Designing a minibinder against a PD-(D/E)XK endonuclease-like protein

The target was a PD-(D/E)XK endonuclease-like domain-containing protein from Candidatus Bipolaricaulota, possibly a single domain of the full protein.

Target sequence: MLAERLDQFFQREERNRPRDYFYVSEVGKCPRQIYYSVKGFPRPPLDGLTARKLAVGDDAHRRLAQALFGMGVVVAAEVPMPPGSLFHGRCDTIVSLDGKNYVVEVKTAHPYSFDQMTSGPRRDHYLQLQLYLHYFRIPQGIVLAENKATQELKEFVVSLDRAEVDRVIRTFERLRQMIFAEDRLPPLPGQEEKRDWEFDQCRYCPYVPFCSEDVDVLPGRHAGTEPEPVLSVSDTERAGPRTLFDDPRQASARG

The site consisted mostly of loops. One side held the target's polar E13 to N16 stretch and its proline-rich F41 to P45 segment. The other ran from the helical P209 and F210 through a loop ending at G220, with V215 between acidic neighbors.

The starting binder had 83 residues and met this site mainly through its third helix. A script chose the replacements. All structures and binding outcomes described here came from computation, and none was measured.

Starting sequence: IDFEVLAKLIEGMNEEDYEKLYKLLLKLLRAIKKMIEEAEDDDDDDDDDELDELRKIYENLKLIIKFMKFYYIYYVMRRRRRQ

Here is the predicted structure of the unmutated complex.
């Protein structure tokens, strides 16, 4: 009775719109997935259960952001990428600790995935943070991960790696040429494109039907949940930058 | 391919017109596939570039058909359910 009505209430359309730029959250993703996204390809609707799972992550992000503000360490929040870059996106916060600035990205993780974080953040989160470090000219950052079941925290301090940033930028300059200048569908990913993949991205790609050889394929379910069973690492659909000077905003990318 | 124009076209379609267009595009796809298969069976041809163009058209048409299908299913049919 109520459960079905709640599922319908939370269910939502996930409409793409064509764009001519990339999101920071697309770093590390399959080039074809990026093509479909930038060209406005249709996505299956977000079912109510998945939407509620995402809301849990959003609530945790908001709670932790409020705590950072209460500690008096926040220098800026919801900081957008500068104009003119290849990338749009908003970082969660910039904090000052012991006279040093850090870009902080908050992630929530299913308990299994949280336990597997032993030596560092997930590769795509690492590279996404590298872009923020580069464009904001801040030499270090923190990935702050929260266990969704226990609320335990892990932190990983990340230093700017110019070689990794340069590689990412070159990759996306090539994608810009291919997708926007040449209007060409990227080939299926090879070993080079998969080097940063820590999981089979096709299992969670909403665009799998478009990569099939057949036209007579069934509609996909929303498969955007990454290996953490309930994480979409989107923390941006609700609030804008806090720093226009200090207002939270929905960020444009879900990273 | 201008998928924004295609999306606008699909938004304006009723179910009958959509189904007619979808069936027509499938017939076209089959015709192009037959042309490709016939060209592949011809051992003496200087048309590797022309065959490559047919293959590009075929792949693009597959993408257009799927775009139209899933755009309609995910966004147009769902609006009727929500009303």
């Amino acid at each position: 009775m109520l459960a079905e009505r709640l599922d319908q209430f939370f269910q939502r359309e996930e409409r793409n719109r064509p764009r001519d730029y990339f999101y920071v959250s697309e770093v590390g993703k399959c080039p074809r997935q990026i093509y479909y996204s930038v060209k406005g390809f249709p996505r299956p609707p977000l079912d109510g259960l998945t939407a509620r799972k995402l809301a849990v992550g959003d609530d945790a992000h908001r709670r932790l952001a409020q705590a950072l503000f209460g500690m008096g360490v926040v220098v800026a929040a919801e900081v957008p990428m500068p104009p003119g870059s290849l990338f749009h996106g908003r970082c969660d916060t910039i904090v000052s600790l012991d006279g040093k600035n850090y870009v902080v990205e908050v992630k929530t993780a299913h308990p299994y995935s949280f336990d597997q974080m032993t030596s560092g953040p997930r590769r795509d989160h690492y590279l996404q943070l590298q872009l923020y470090l580069h464009y904001f000219r801040i030499p270090q950052g923190i990935v702050l991960a929260e266990n969704k079941a226990t609320q335990e925290l892990k932190e990983f301090v990340v230093s700017l790696d110019r070689a990794e940033v340069d590689r990412v930028i070159r990759t996306f300059e090539r994608l810009r040429q291919m997708i926007f200048a040449e209007d060409r569908l990227p080939p299926l990913p090879g070993q080079e494109e998969k080097r940063d993949w820590e999981f089979d991205q096709c299992r969670y790609c909403p665009y799998v039907p478009f990569c099939s050889e057949d036209v007579d394929v069934l509609p996909g379910r929303h498969a955007g949940t990454e290996p953490e069973p309930v994480l979409s690492v989107s923390d941006t659909e609700r609030a804008g930058p806090r720093t226009l000077f200090d207002d939270p905003r929905q960020a444009s990318a879900r990273g | 391919i201008d998928f924004e124009v295609l999306a606008k076209l699909i938004e304006g379609m009723n179910e009958e017109d959509y189904e007619k267009l979808y069936k027509l595009l499938l017939k076209l796809l089959r015709a192009i596939k037959k042309m490709i298969e016939e060209a592949e069976d011809d051992d003496d041809d200087d048309d590797d570039d022309e065959l490559d163009e047919l293959r590009k058209i075929y792949e693009n048409l597959k993408l257009i058909i799927k775009f139209m299908k899933f755009y309609y299913i995910y966004y147009v049919m769902r609006r009727r359910r929500r009303q």

The first design replaced E with Q at position 59 and K with D at position 69, and was expected to reduce affinity greatly relative to the start. No reliable pose emerged. The binder's E59 had sat near the target's like-charged E213, while its K69 had hydrogen-bonded to the backbone of target V217. Aspartate could not donate that bond and may have been repelled by the acidic loop, outweighing any relief at position 59.

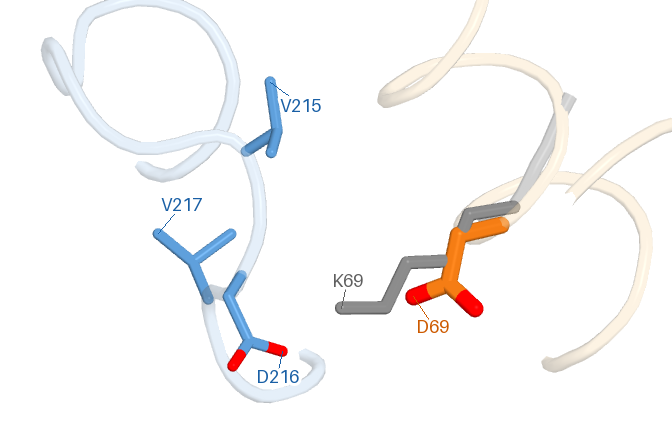
K to D at position 69, overlaid on the earlier pose by target V215, D216 and V217, with the old side chain gray, the new one orange and target residues blue. Dashes in these pictures mark polar contacts in a single prediction; the text goes by what most predictions agree on, which may be fewer bonds.

Design 2 changed F to M at position 3 and E to D at position 11. Predicted affinity fell sharply, and the binder could not be placed with confidence. Its F3 had rested on target F41, and its E11 had formed a salt bridge with target R15. Losing the ring or shortening the acid could each have loosened the first helix's hold.

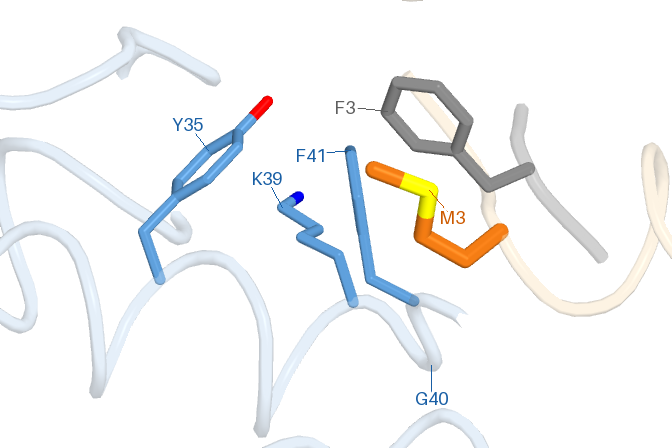
F to M at position 3, overlaid on the earlier pose near target Y35, K39, G40 and F41.

Replacing L with I at position 29 and K with N at position 66 was expected to reduce affinity severely, leaving the pose uncertain. Both original residues had touched target V215. The binder's K66 had also lain against target F210 and hydrogen-bonded to the backbone of P209, S212 and D214. Asparagine was probably too short to take over that role.

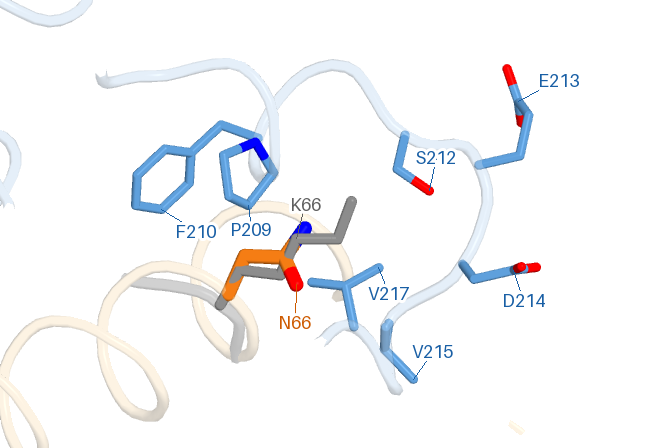
K to N at position 66, overlaid on the earlier pose beside target P209, F210, S212 to V215 and V217.

Design 4 changed I to M at position 1 and F to Y at position 3, and was expected to enhance affinity. The binder's M1 kept the backbone hydrogen bond to target D183, a bond that needed no particular side chain. Its Y3 stayed on target F41 and also reached K39, suggesting a benefit from extending the ring, though the two effects were not separated. This became the best design so far, and both replacements were carried forward.

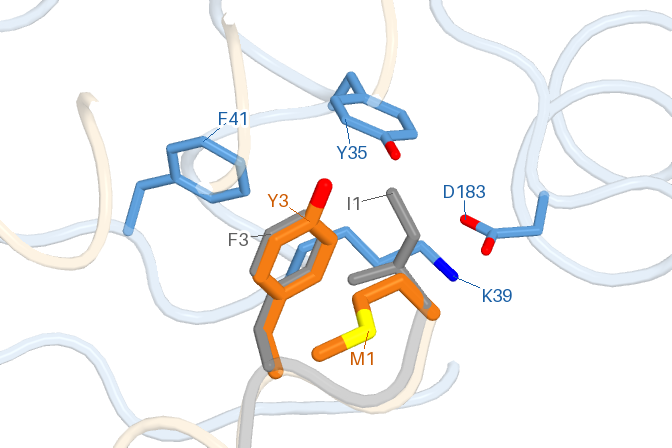
F to Y at position 3 and I to M at position 1, with target Y35, K39, F41 and D183.

Next came Y to E at position 3 and Y to L at position 74, with a large expected loss of affinity and no dependable pose. The binder's Y74 had covered target P42, R43, P44 and P219 and hydrogen-bonded to the backbone of G220. Leucine offered neither a hydroxyl nor a flat face for the prolines, and glutamate seemed a poor partner for target F41.

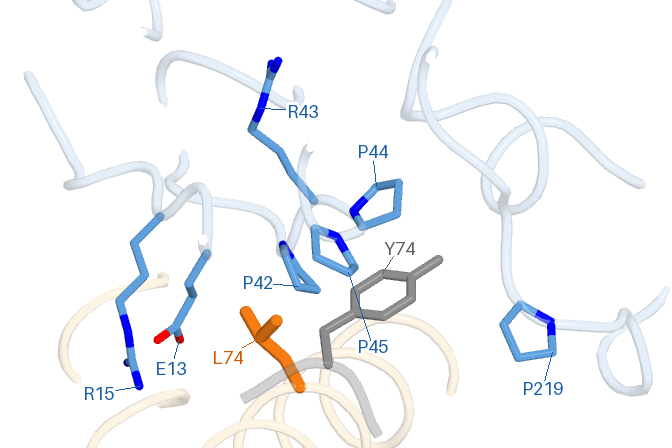
Y to L at position 74, overlaid on the earlier pose among target E13, R15, P42 to P45 and P219.

Design 6 combined E to S at position 4, L to F at position 29, R to L at position 30 and K to A at position 66. It was expected to reduce affinity greatly. Binder position 4 let go of target P18, position 29 stayed on V215, and position 30 still had no lasting contact. The binder's A66 touched only target F210, and its K62 lost a backbone bond to target E213. Removing the hydrogen bonds of the lysine at position 66 was the likeliest cause.

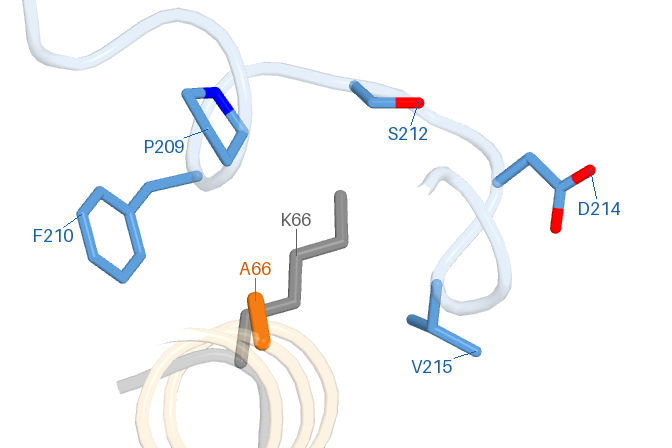
K to A at position 66, with target P209, F210, S212, D214 and V215.

Design 7 made the replacements D to N at position 2, E to G at position 4, L to Y at position 29 and K to R at position 62, which together were expected to enhance affinity. The binder's N2, like the aspartate, made no steady contact, and G4 only grazed target P18. Its Y29 stayed on target V215. Its R62 gave up the lysine's salt bridge with target E213 but kept the backbone bond and lay against E213 and V215.

Elsewhere, binder R30 gained a salt bridge with target D216, Y75 bonded to the backbone of target N16, and E59 no longer crowded target E213. A better fit along the acidic loop may have helped, but no single replacement could be credited. All four were carried forward in the new best design so far.

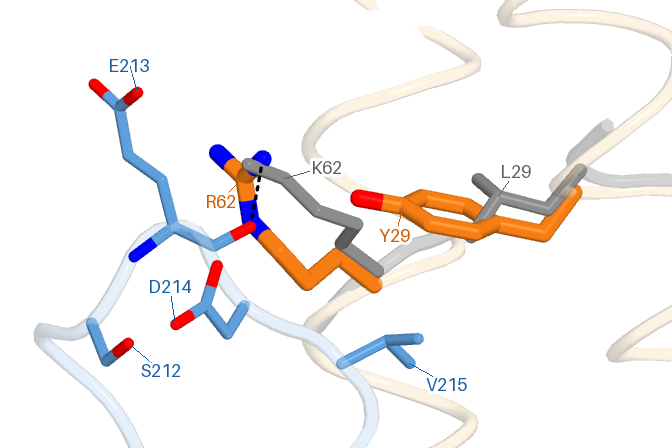
K to R at position 62 and L to Y at position 29, beside target S212 to V215.

Changing L to T at position 21 and M to R at position 35 was expected to leave affinity about the same. Neither position held a steady target contact before or after. The salt bridge to target D216 passed from binder R30 to K69, apparently an even trade. The replacements were not kept.

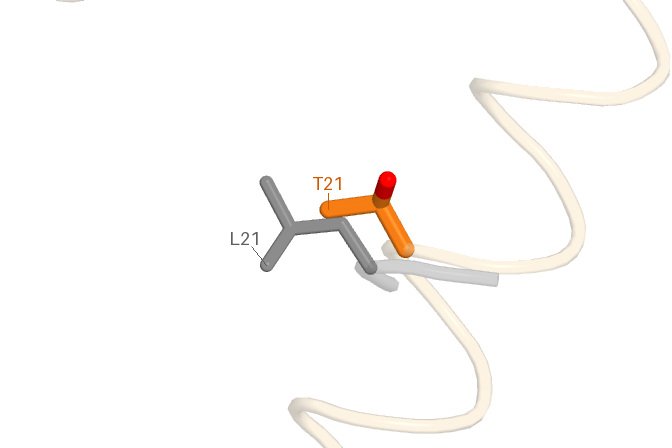
L to T at position 21, with no target residue near enough to draw.

Design 9 changed Y to M at position 3, I to F at position 65, F to Q at position 70 and Y to F at position 75. Expected affinity dropped steeply, and no trustworthy pose remained. The binder's Y3 and I65 had touched target F41 and V215, respectively. Its F70 had nestled among target P209, F210 and V217 to P219, a nonpolar patch presumably ill suited to glutamine. Its Y75 had bonded to the backbone of target E14, N16 and R43, which called for the hydroxyl that phenylalanine lacked.

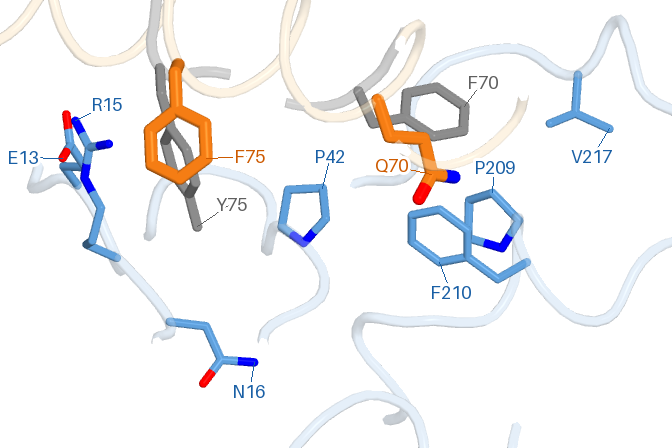
F to Q at position 70 and Y to F at position 75, overlaid on the earlier pose with target E13, R15, N16, P42, P209, F210 and V217.

Replacing L with Y at position 26, L with F at position 63, Y with F at position 75 and R with K at position 78 was also expected to reduce affinity greatly, without a credible pose. Binder L26 had contacted target V215, L63 had brushed Y36, F41, L185 and F210, and R78 had rested on P45. The missing hydroxyl at position 75 was again a suspect, as was crowding by the new rings.

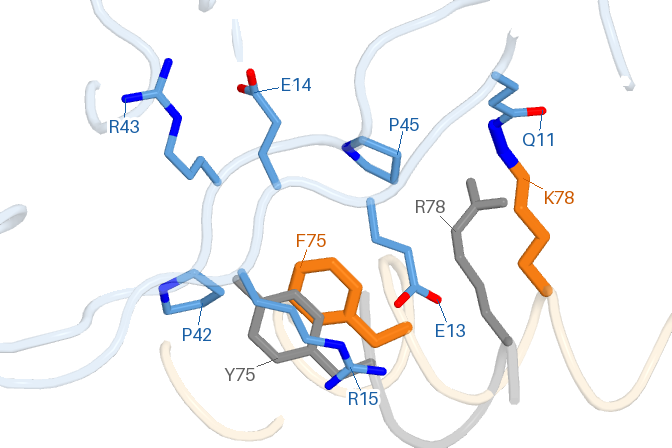
Y to F at position 75 and R to K at position 78, with target Q11, E13 to R15, P42, R43 and P45.

With F to V at position 67 and Y to M at position 74, design 11 was expected to lose much of its affinity. Binder V67 still met target F41 and P42 and added F210, but M74 abandoned the prolines and G220, merely skimming E13. The pose shifted, breaking the salt bridges to target R15 and D216. The tyrosine had probably helped fix the helix between the two sides of the site.

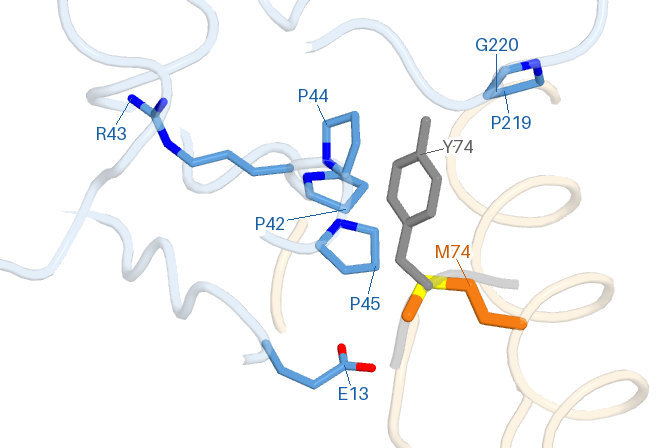
Y to M at position 74, with target E13, P42 to P45, P219 and G220.

Design 12 changed L to F at position 63 and R to N at position 78, for a large predicted reduction in affinity. Binder F63 pressed more fully on target F41 and L185, while N78 scarcely reached P45. Binder L26, R30 and R62 lost interactions with target V215, D216 and E213, respectively. The larger ring may have pushed the binder away from that loop.

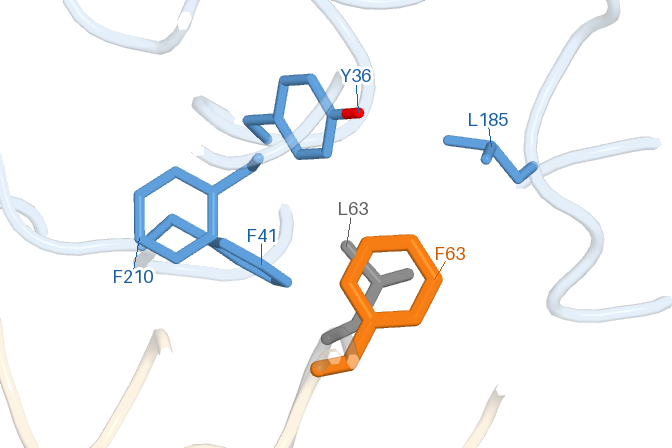
L to F at position 63, among target Y36, F41, L185 and F210.

Design 13 brought R to H at position 30, I to M at position 65, K to W at position 66 and R to M at position 79. These were expected to reduce affinity drastically, and the pose was unresolved. Binder R30 had paired with target D216, and I65 had touched V215. Tryptophan was unlikely to reproduce the backbone bonds of binder K66, and removing the charge of binder R79 near target R15 did not compensate.

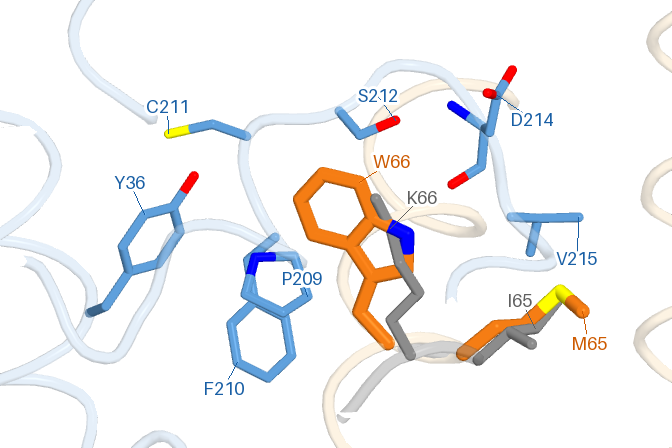
K to W at position 66 and I to M at position 65, overlaid on the earlier pose with target Y36, P209 to S212, D214 and V215.

A steep fall in expected affinity followed K to V at position 66 and Y to D at position 75. Binder V66 retained only target F210, and D75 had no stable contact where tyrosine had lain against target E13 to R15 and P42. The binder moved, probably because it had lost backbone hydrogen bonds on both sides of the site.

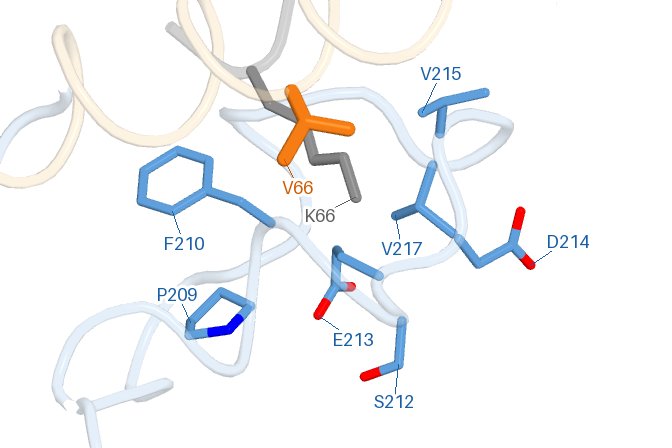
K to V at position 66, with target P209, F210, S212 to V215 and V217.

Design 15 changed L to I at position 26, Y to L at position 29, K to L at position 69 and Y to T at position 71. It was expected to reduce affinity, though less severely. Binder L29 stayed on target V215, but I26 hardly reached it. Binder L69 lost the bond to target V217, while T71 lost the bond to R15 and only brushed P42. These contacts plausibly mattered less than those of binder K66 and Y75.

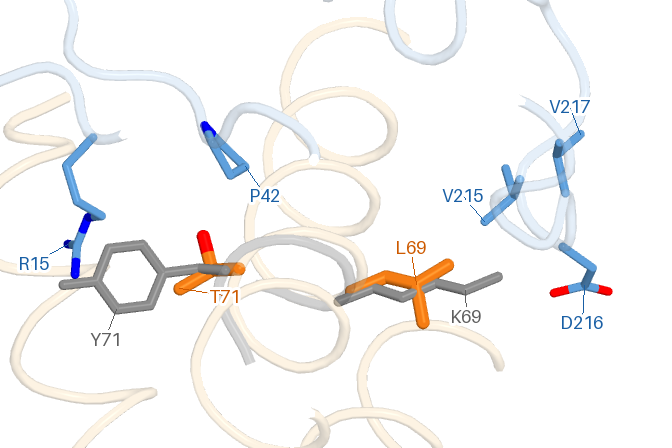
K to L at position 69 and Y to T at position 71, with target R15, P42 and V215 to V217.

Design 16 combined I to V at position 36, F to I at position 67, K to Q at position 69 and Y to Q at position 75, and was expected to reduce affinity greatly. The pose changed, with binder position 36 still off the interface. Binder I67 kept target F41 and P42 and added F210, and Q69 bonded to the backbone of V215 instead of V217. Binder Q75 found no steady partner, suggesting that a polar group alone could not stand in for tyrosine.

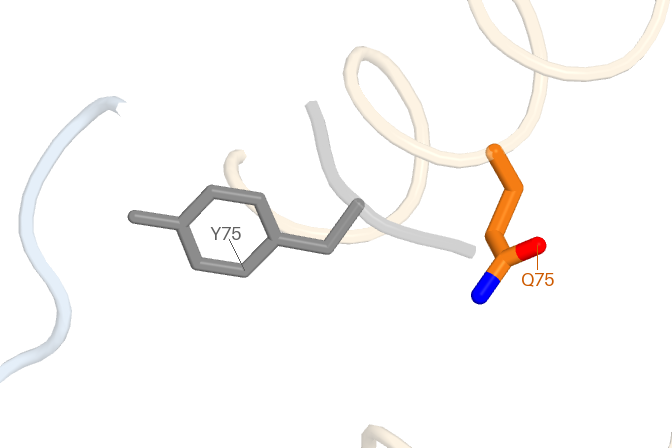
Y to Q at position 75, with the old binder overlaid on the new pose and no target residue close enough to draw.

Design 7 was the best overall, with a confidently modelled interface and higher expected affinity than the start. It carried M1, N2, Y3, G4, Y29 and R62.

Final sequence: MNYGVLAKLIEGMNEEDYEKLYKLLLKLYRAIKKMIEEAEDDDDDDDDDELDELRKIYENLRLIIKFMKFYYIYYVMRRRRRQ

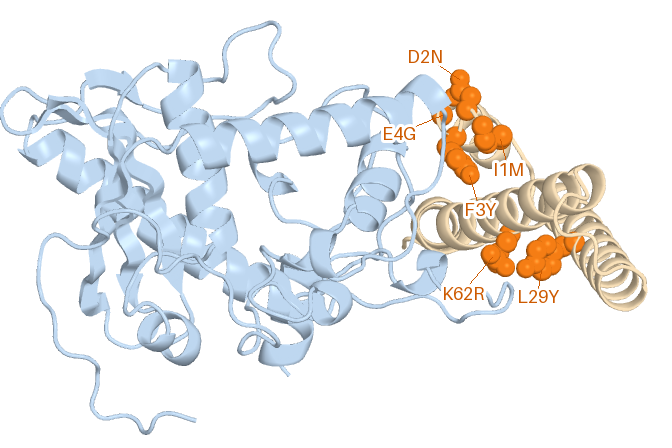
The final complex, with the target pale blue, the binder pale orange and side chains that differ from the start as orange spheres.

The predictions favored a third helix that combined aromatic packing with hydrogen bonds to the target's loop backbone, although no replacement was tested alone. They favored lysine at binder position 66, reaching target P209, S212 and D214, and tyrosines at 74 and 75, covering the prolines and bonding to nearby backbone. Phenylalanines at binder positions 67 and 70 suited the nonpolar patches around target F41 and F210. In support were binder Y3 on target F41, E11 and Y71 at R15, and Y29, R30, R62 and K69 along the acidic loop. The predictions argued against replacing binder K66, Y74 or Y75, removing the rings at 3, 67 or 70, enlarging L63, or placing an acid at 69.